How does a binder grip a surface where greasy and aromatic side chains lie beside charged ones? Burying hydrocarbon can pay, but burying a charge without a partner costs energy. That is the problem a nanobody faces here, at a site spanning helices, strands and loops on the ribosome silencing factor of Desulfurella. All structures and binding effects come from evaluating computer-built interfaces, not from measurement.

Target: MNEILNILCEKKIENIKIIDMRRIQVLFDYFIIGTSNSLNQSLACIDELDKLNAINHVESDDKGDWILIDTGSTIVHLFSESKRKEIDLEYLWKDMPIETFKCK

Starting nanobody: QVKLEESGGGLVQAGRSLRLSCAASEHLSSSYTVGWFRQAPGKERESVAVIIVRFNGISYADSVKGRFTISRDNAKKTLYLQMNSLKPEDTAVYYCAALRIFSDDGWSWGQGTQVTVSS

Folding the sequences together gives this model.
């Protein structure tokens, strides 16, 4: 997970939240939610994660406003700012432990 | 976009049970997160029980754990909420909601069904 967070920070992904999903006994441990300001920024994150051989699979909507990166134990959601507000996964999972990750 | 219709609400005495149903216009496949939410007068809407279908993960609000059970019948396109040992604080409008991953339309909501628990 730390390698994923480092890549997101290096690529300037904003407002990174970590949602601890371990309470509900799914096959993964964490969601990471982040704001991407462009498709190119998101693709740069995917390229770096792929170099680590960390990606099981990637899915997205047609416009790249919502991208899911499955790394196994961690599921990364990259959103545009507007799509992030519309979907509001943080509200959906507000009863789970949520941490703001500060880059630096 | 999926259409959702709740039923099964009503007036019930504390300690009794109700079962809510939510009929969906399509199968709630692995691309969905689905659940029950509620809103009491003067309070914000809160999640009650949620299923991440892709991972078969189920989450309950702490206030309903052990009393409420969420379930699905895929053949009938129906989501259920079994509500046991009801308390007056469970009084609220209950909503069924679904989010298809990557949907342009975001969340789909039902119209809500009133549950009133009297002492």

Residues are numbered sequentially along each chain, not by an antibody scheme. Every change is in the binder, and each trial is compared with the best design so far, the parent.

Does I52L/I101L/F102L make the binder grip the target better? Prediction: yes, binding goes up, and this becomes the parent. In CDR2, leucine 52 keeps the target's W93 but lets go of F31. In CDR3, leucine 101 adds target L68 to its contact with W66, while the smaller residue 102 gives up L68 and still lies against target residues 59 to 61 and W66. No single change can take the credit.

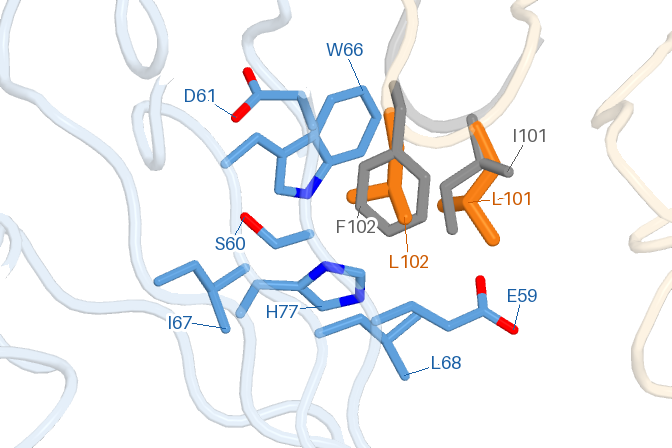
F102L and I101L near target E59, W66 and L68, with old side chains gray, new ones orange and target residues blue. The close-ups each come from a single predicted structure, whose polar contacts are dashed; the text goes by what most predictions agree on, which may be fewer bonds.

What is R54K/S103H likely to do to binding? Prediction: likely nothing, so the parent stays. Lysine at CDR2 position 54 preserves arginine's salt bridge to target E59, suggesting that either positive side chain can serve. Histidine 103 in CDR3, like serine, only grazes target W66 and K83.

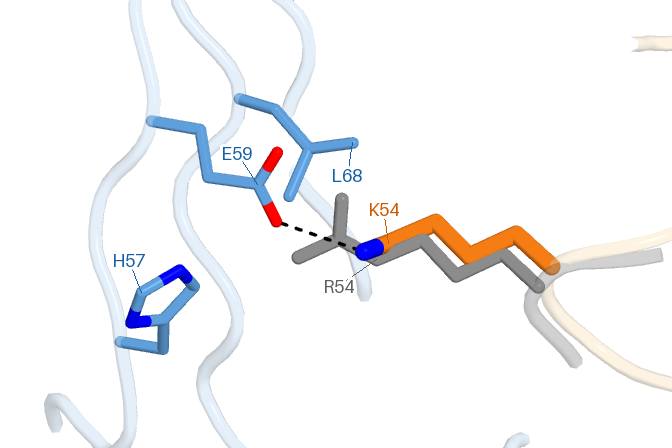
R54K beside target H57, E59 and L68.

What would you expect from F55Y/G57A/S103T? Prediction: weaker binding, and the changes are dropped. Tyrosine 55 in CDR2 meets target F28 and I75 as phenylalanine does, alanine 57 gains target W93, and threonine 103 stays peripheral. Meanwhile the binder's V50 loses W93 and its L101 loses target L68. Tyrosine's hydroxyl may suit these greasy neighbors poorly, but that change is not isolated.

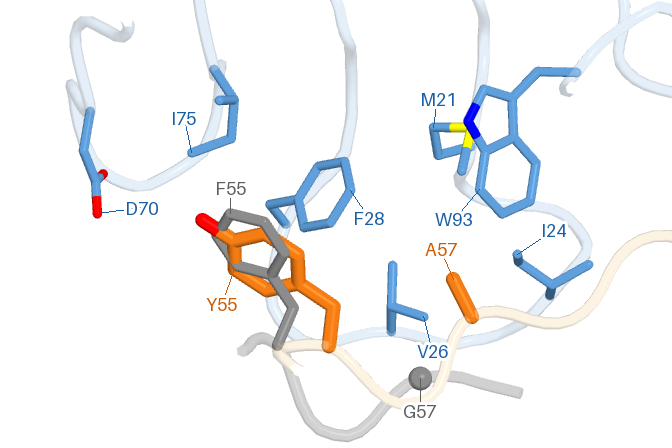
F55Y and G57A with target V26, F28, I75 and W93.

Does L52F/S103Q/D104Y increase binding, decrease it or leave it unchanged? Prediction: it decreases sharply, and the parent stands. The changes enlarge the residue resting on target W93 and replace a CDR3 aspartate near target D61 with a ring. The complex cannot be modelled reliably, so there are no new contacts to explain the loss.

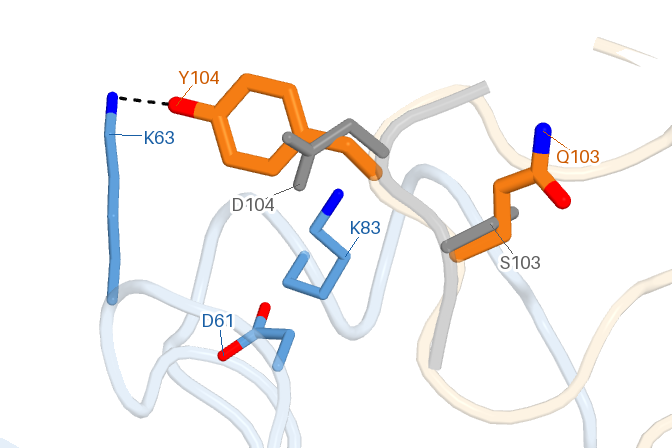
D104Y and S103Q near target D61, K63 and K83.

Before S103T goes on an order sheet, does it hurt binding? Prediction: no, it helps, and it is carried forward. Threonine brushes target D61 as well as the W66 and K83 that serine grazes, while the binder's residues 101 and 102 actually shed contacts. The contacts do not explain the gain. It does suggest that F55Y, G57A or both account for the earlier decline in their company.

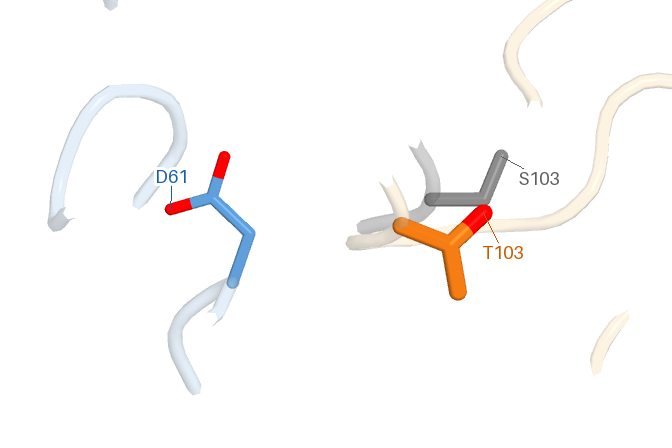
S103T beside target D61.

If we introduce D104Y, should the binder improve? Prediction: no, expect a steep decline, so aspartate stays. In the parent, this aspartate sits near the like charge of target D61 but forms a salt bridge with target K83. Tyrosine removes both interactions, and no dependable binding geometry emerges. Lost charge and added bulk are both possible causes.

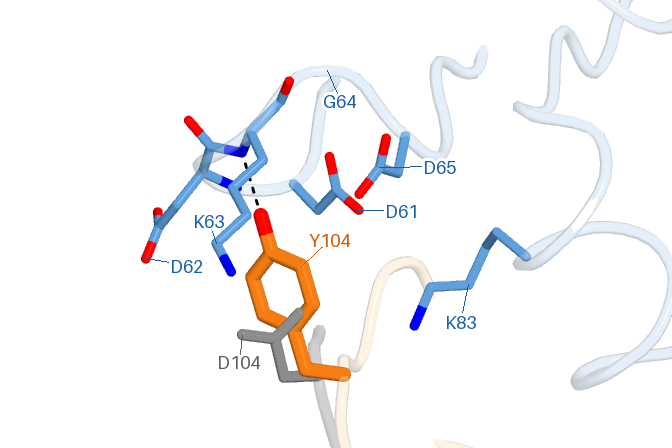
D104Y near target D61, D62 and K83.

Does F55W tighten the binder's hold? Prediction: yes, binding goes up, and we have a new parent. Phenylalanine lies against target V26, F28, F31 and I75. Tryptophan keeps them all and reaches L68 too, while the binder's V50 gains target L92. The broader ring probably fills this hydrophobic patch more completely.

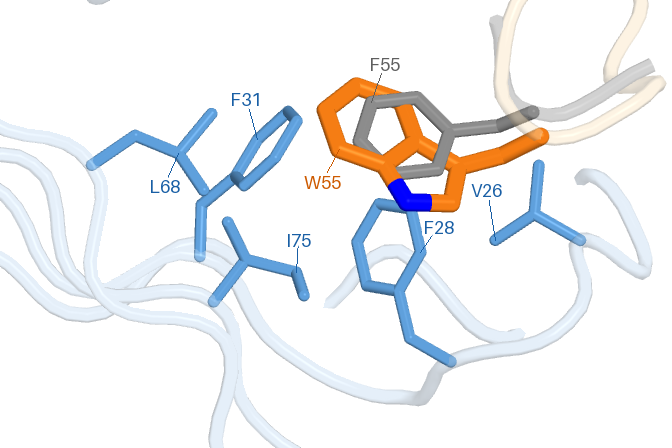
F55W among target V26, F28, F31, L68 and I75.

What is L102V/T103S likely to do? Prediction: likely enhance binding, and both changes are kept. Valine holds leucine's contacts with target E59, W66 and L68 and adds S60 and D61, while the restored serine remains marginal. Elsewhere, the binder's W55 gains a backbone hydrogen bond with target L27, its L52 reaches target F28, and its framework E44 hydrogen-bonds to target Y91. The whole binder may be seating better. Its D104 loses the bridge to target K83, so that bridge appears dispensable.

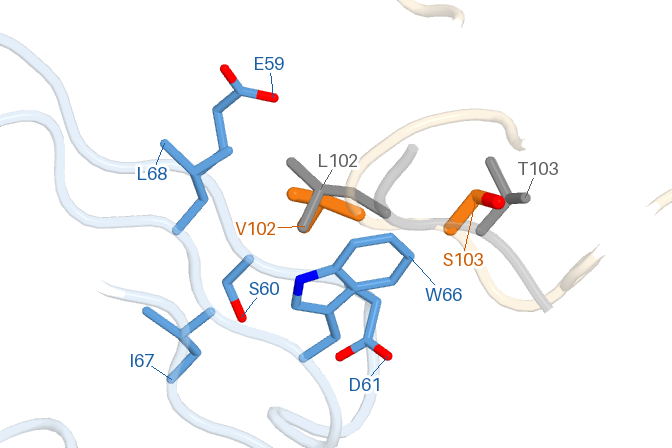
L102V and T103S with target E59, S60, D61, W66 and L68.

What would you expect if R54S is applied? Prediction: much weaker binding, so arginine is retained. Serine is short and neutral, and it trades the salt bridge to target E59 for no lasting contact. The binder's W55 and N56 also lose their hold on target L27, suggesting that the bridge helps position CDR2.

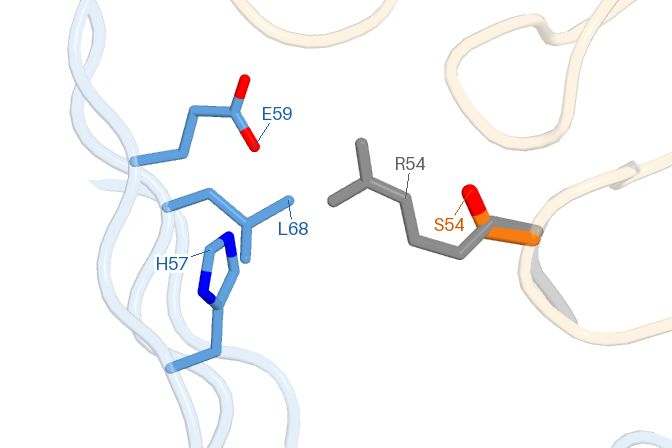
R54S beside target H57, E59 and L68.

How would you classify the effect of I58N: increased, decreased or unchanged binding? Prediction: essentially unchanged, and the parent carries on. This CDR2 isoleucine only skims target I24 and Q25, and asparagine skims I24 alone. With so little contact, swapping greasy for polar probably has little to disturb.

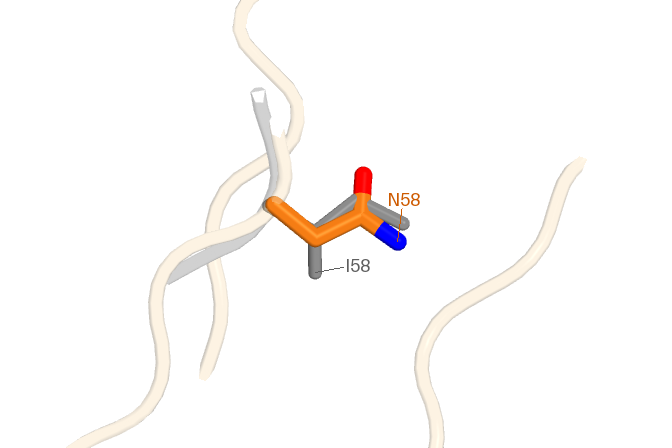
I58N, with no target residue close enough to be drawn.

Would L52W hurt binding? Prediction: yes, binding suffers badly, and leucine stays. Leucine nestles against target F28, F31 and W93. Tryptophan leaves F28 and picks up L89 and L92, but the binder loses the F37 contact with target L92, the E44 bond to target Y91 and the W55 bond to target L27. The large ring seems to gain local contact by unseating the rest.

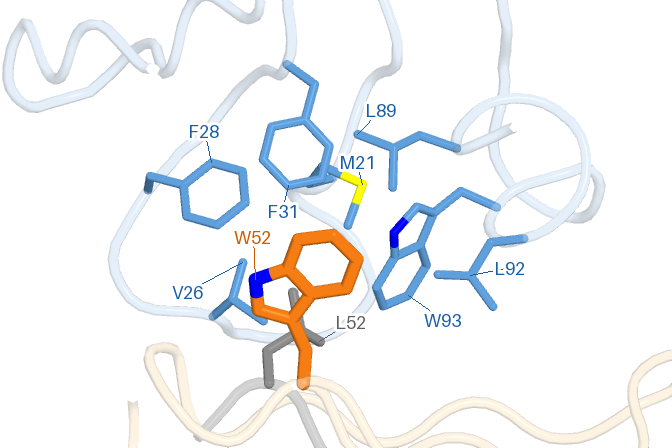
L52W among target F28, F31, L89, L92 and W93.

Should we expect L52F/L101Y to improve the binder? Prediction: no, expect a large decline, and neither change is adopted. Phenylalanine 52 keeps target W93 but exchanges F28 and F31 for M21, I24 and V26. Tyrosine 101 keeps target W66 and adds H77, while the binder's N56 loses target L27. Poor room for a ring at 52 would fit the other trials, though tyrosine may share the blame.

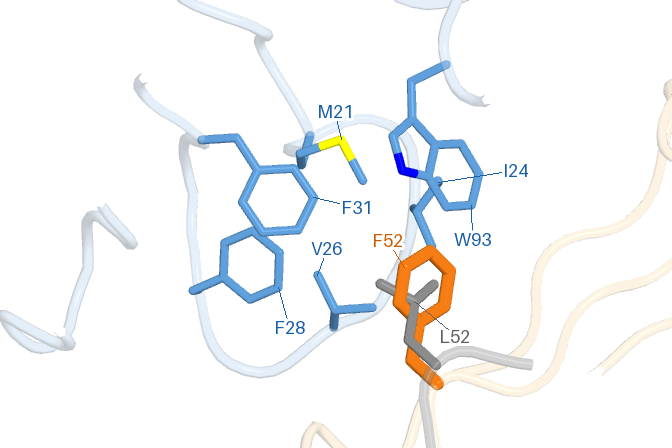
L52F with target M21, I24, V26, F28, F31 and W93.

Does V102F make the binder bind better? Prediction: no, it binds worse, so valine remains. Phenylalanine touches the same target residues, from E59 to D61 plus W66 and L68. However, the binder's hydrogen bonds to target Y91 and L27 from E44 and W55 disappear, as does its L52 contact with target F28. Extra bulk here probably shifts the binder's seating.

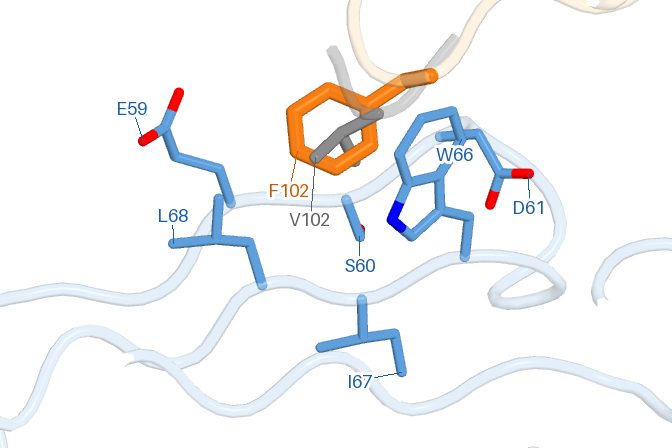
V102F against target E59, S60, D61, W66 and L68.

What is R54N likely to do to binding? Prediction: likely diminish it greatly, leaving the parent in place. Asparagine can form hydrogen bonds, yet it finds no stable partner to replace arginine's bridge to target E59. The binder's L52 also loses target F28 and F31, and its W55 loses target L68. Taken with serine and lysine, this points to a need for positive charge with reach.

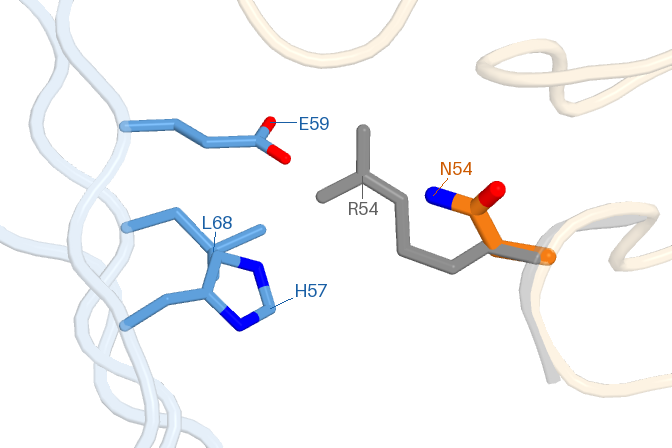
R54N beside target H57, E59 and L68.

What would you expect from L52D? Prediction: far weaker binding, and the change is discarded. Aspartate keeps only W93 of leucine's aromatic partners on the target, and the binder suffers the same losses at F37, E44 and W55 as with L52W. A carboxylate is probably costly to bury among these rings.

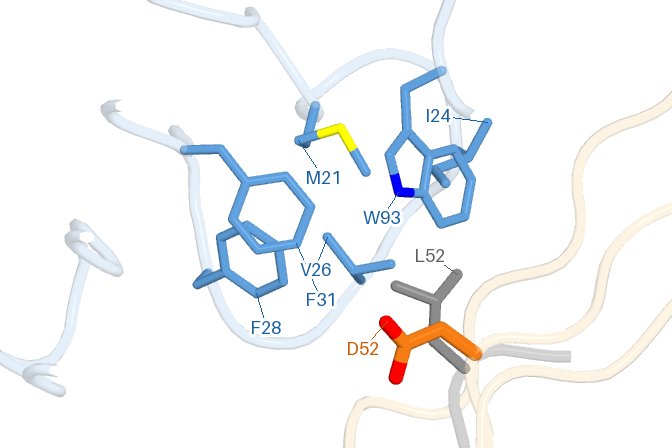
L52D among target F28, F31 and W93.

Is binding increased, decreased or unchanged by Y32F/W55Y/V102G? Prediction: strongly decreased, so the parent is kept. Residue 32 in CDR1 makes no consistent contact either way. Tyrosine 55 gains a hydrogen bond to target D70 but loses F31 and L68. Glycine 102 gives up all of valine's packing for a backbone hydrogen bond with target D61. The new bonds apparently fail to repay the lost packing, though the changes cannot be separated.

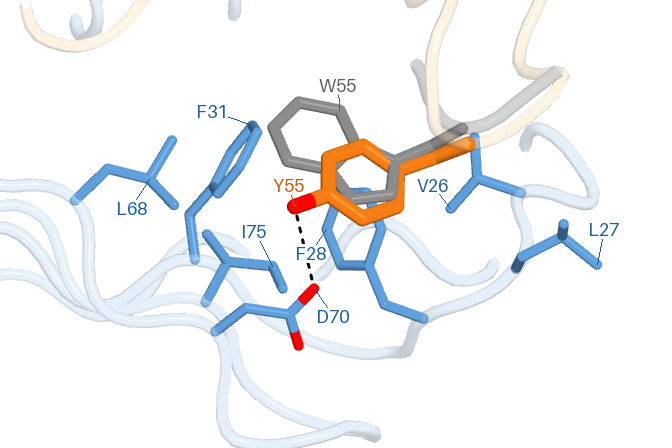
W55Y with target F28, F31, L68, D70 and I75.

Does W55I/L99I hurt binding? Prediction: yes, severely, and both changes are set aside. They remove the broad ring from the target's F28 and F31 patch and reshape the CDR3 leucine that rests on target W66 and I87. No trustworthy complex results, so losing the ring is a plausible cause but not a demonstrated one.

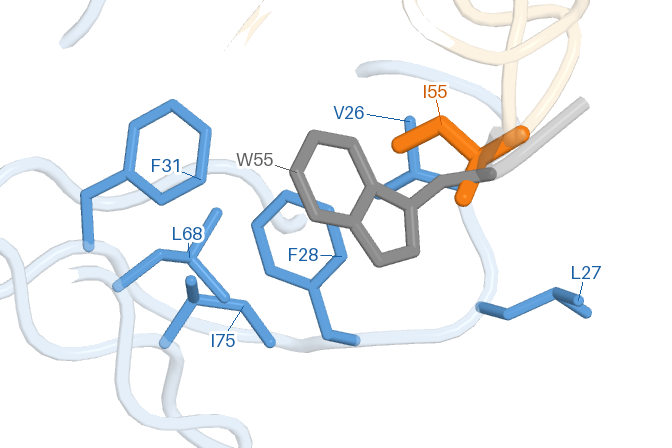
W55I with target F28, F31, L68 and I75.

If we introduce G57A/L99P/D105G, should the binder improve? Prediction: no, expect a major decline, and the parent is unchanged. In the parent, glycine 57 just brushes target Q25 and V26, leucine 99 rests on target W66 and I87, and aspartate 105 has no regular partner. The variant has no reliable modelled placement. Proline could distort CDR3, but any of these changes may contribute.

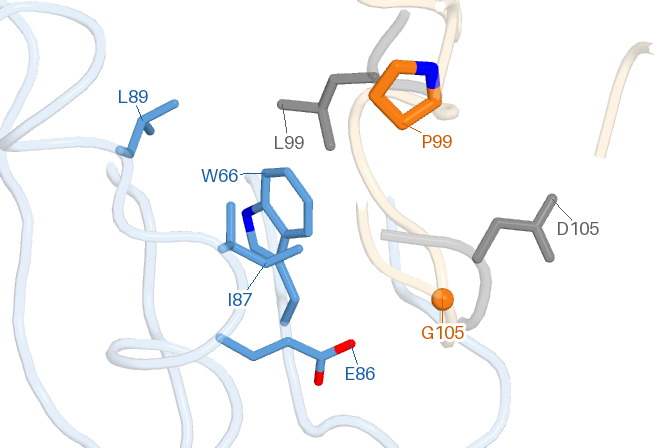
L99P and D105G with target W66, E86, I87 and L89.

The best design overall is the parent produced by L102V/T103S. It differs from the start by I52L/F55W/I101L/F102V and is predicted to bind far better, with a confidently modelled interface.

Final nanobody: QVKLEESGGGLVQAGRSLRLSCAASEHLSSSYTVGWFRQAPGKERESVAVILVRWNGISYADSVKGRFTISRDNAKKTLYLQMNSLKPEDTAVYYCAALRLVSDDGWSWGQGTQVTVSS

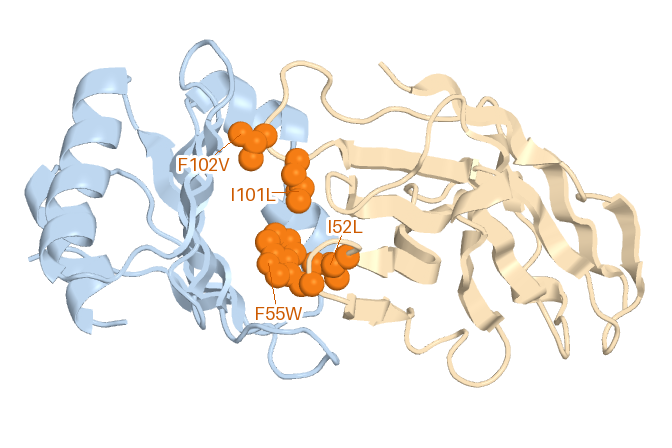
The whole final complex, with the target pale blue, the binder pale orange and side chains that differ from the start as orange spheres.

So what does this target want? The predictions favor hydrophobic side chains sized to each spot: tryptophan at binder position 55 across target F28, F31, L68 and I75, leucine at 52 against target F28, F31 and W93, and compact valine at 102 beside target W66 and L68. They also favor a long, positive side chain at 54 to pair with target E59.

The modelled interface further rests on the binder's L99 and L101 against target W66, its W107 and F37 against target I87 or L92, and its E44 and R45 bonded to target Y91, though none is tested alone. Binder positions 58 and 103 appear more forgiving. The predictions argue against bulky rings or a negative charge at 52, short neutral residues at 54, phenylalanine at 102 and tyrosine at 104.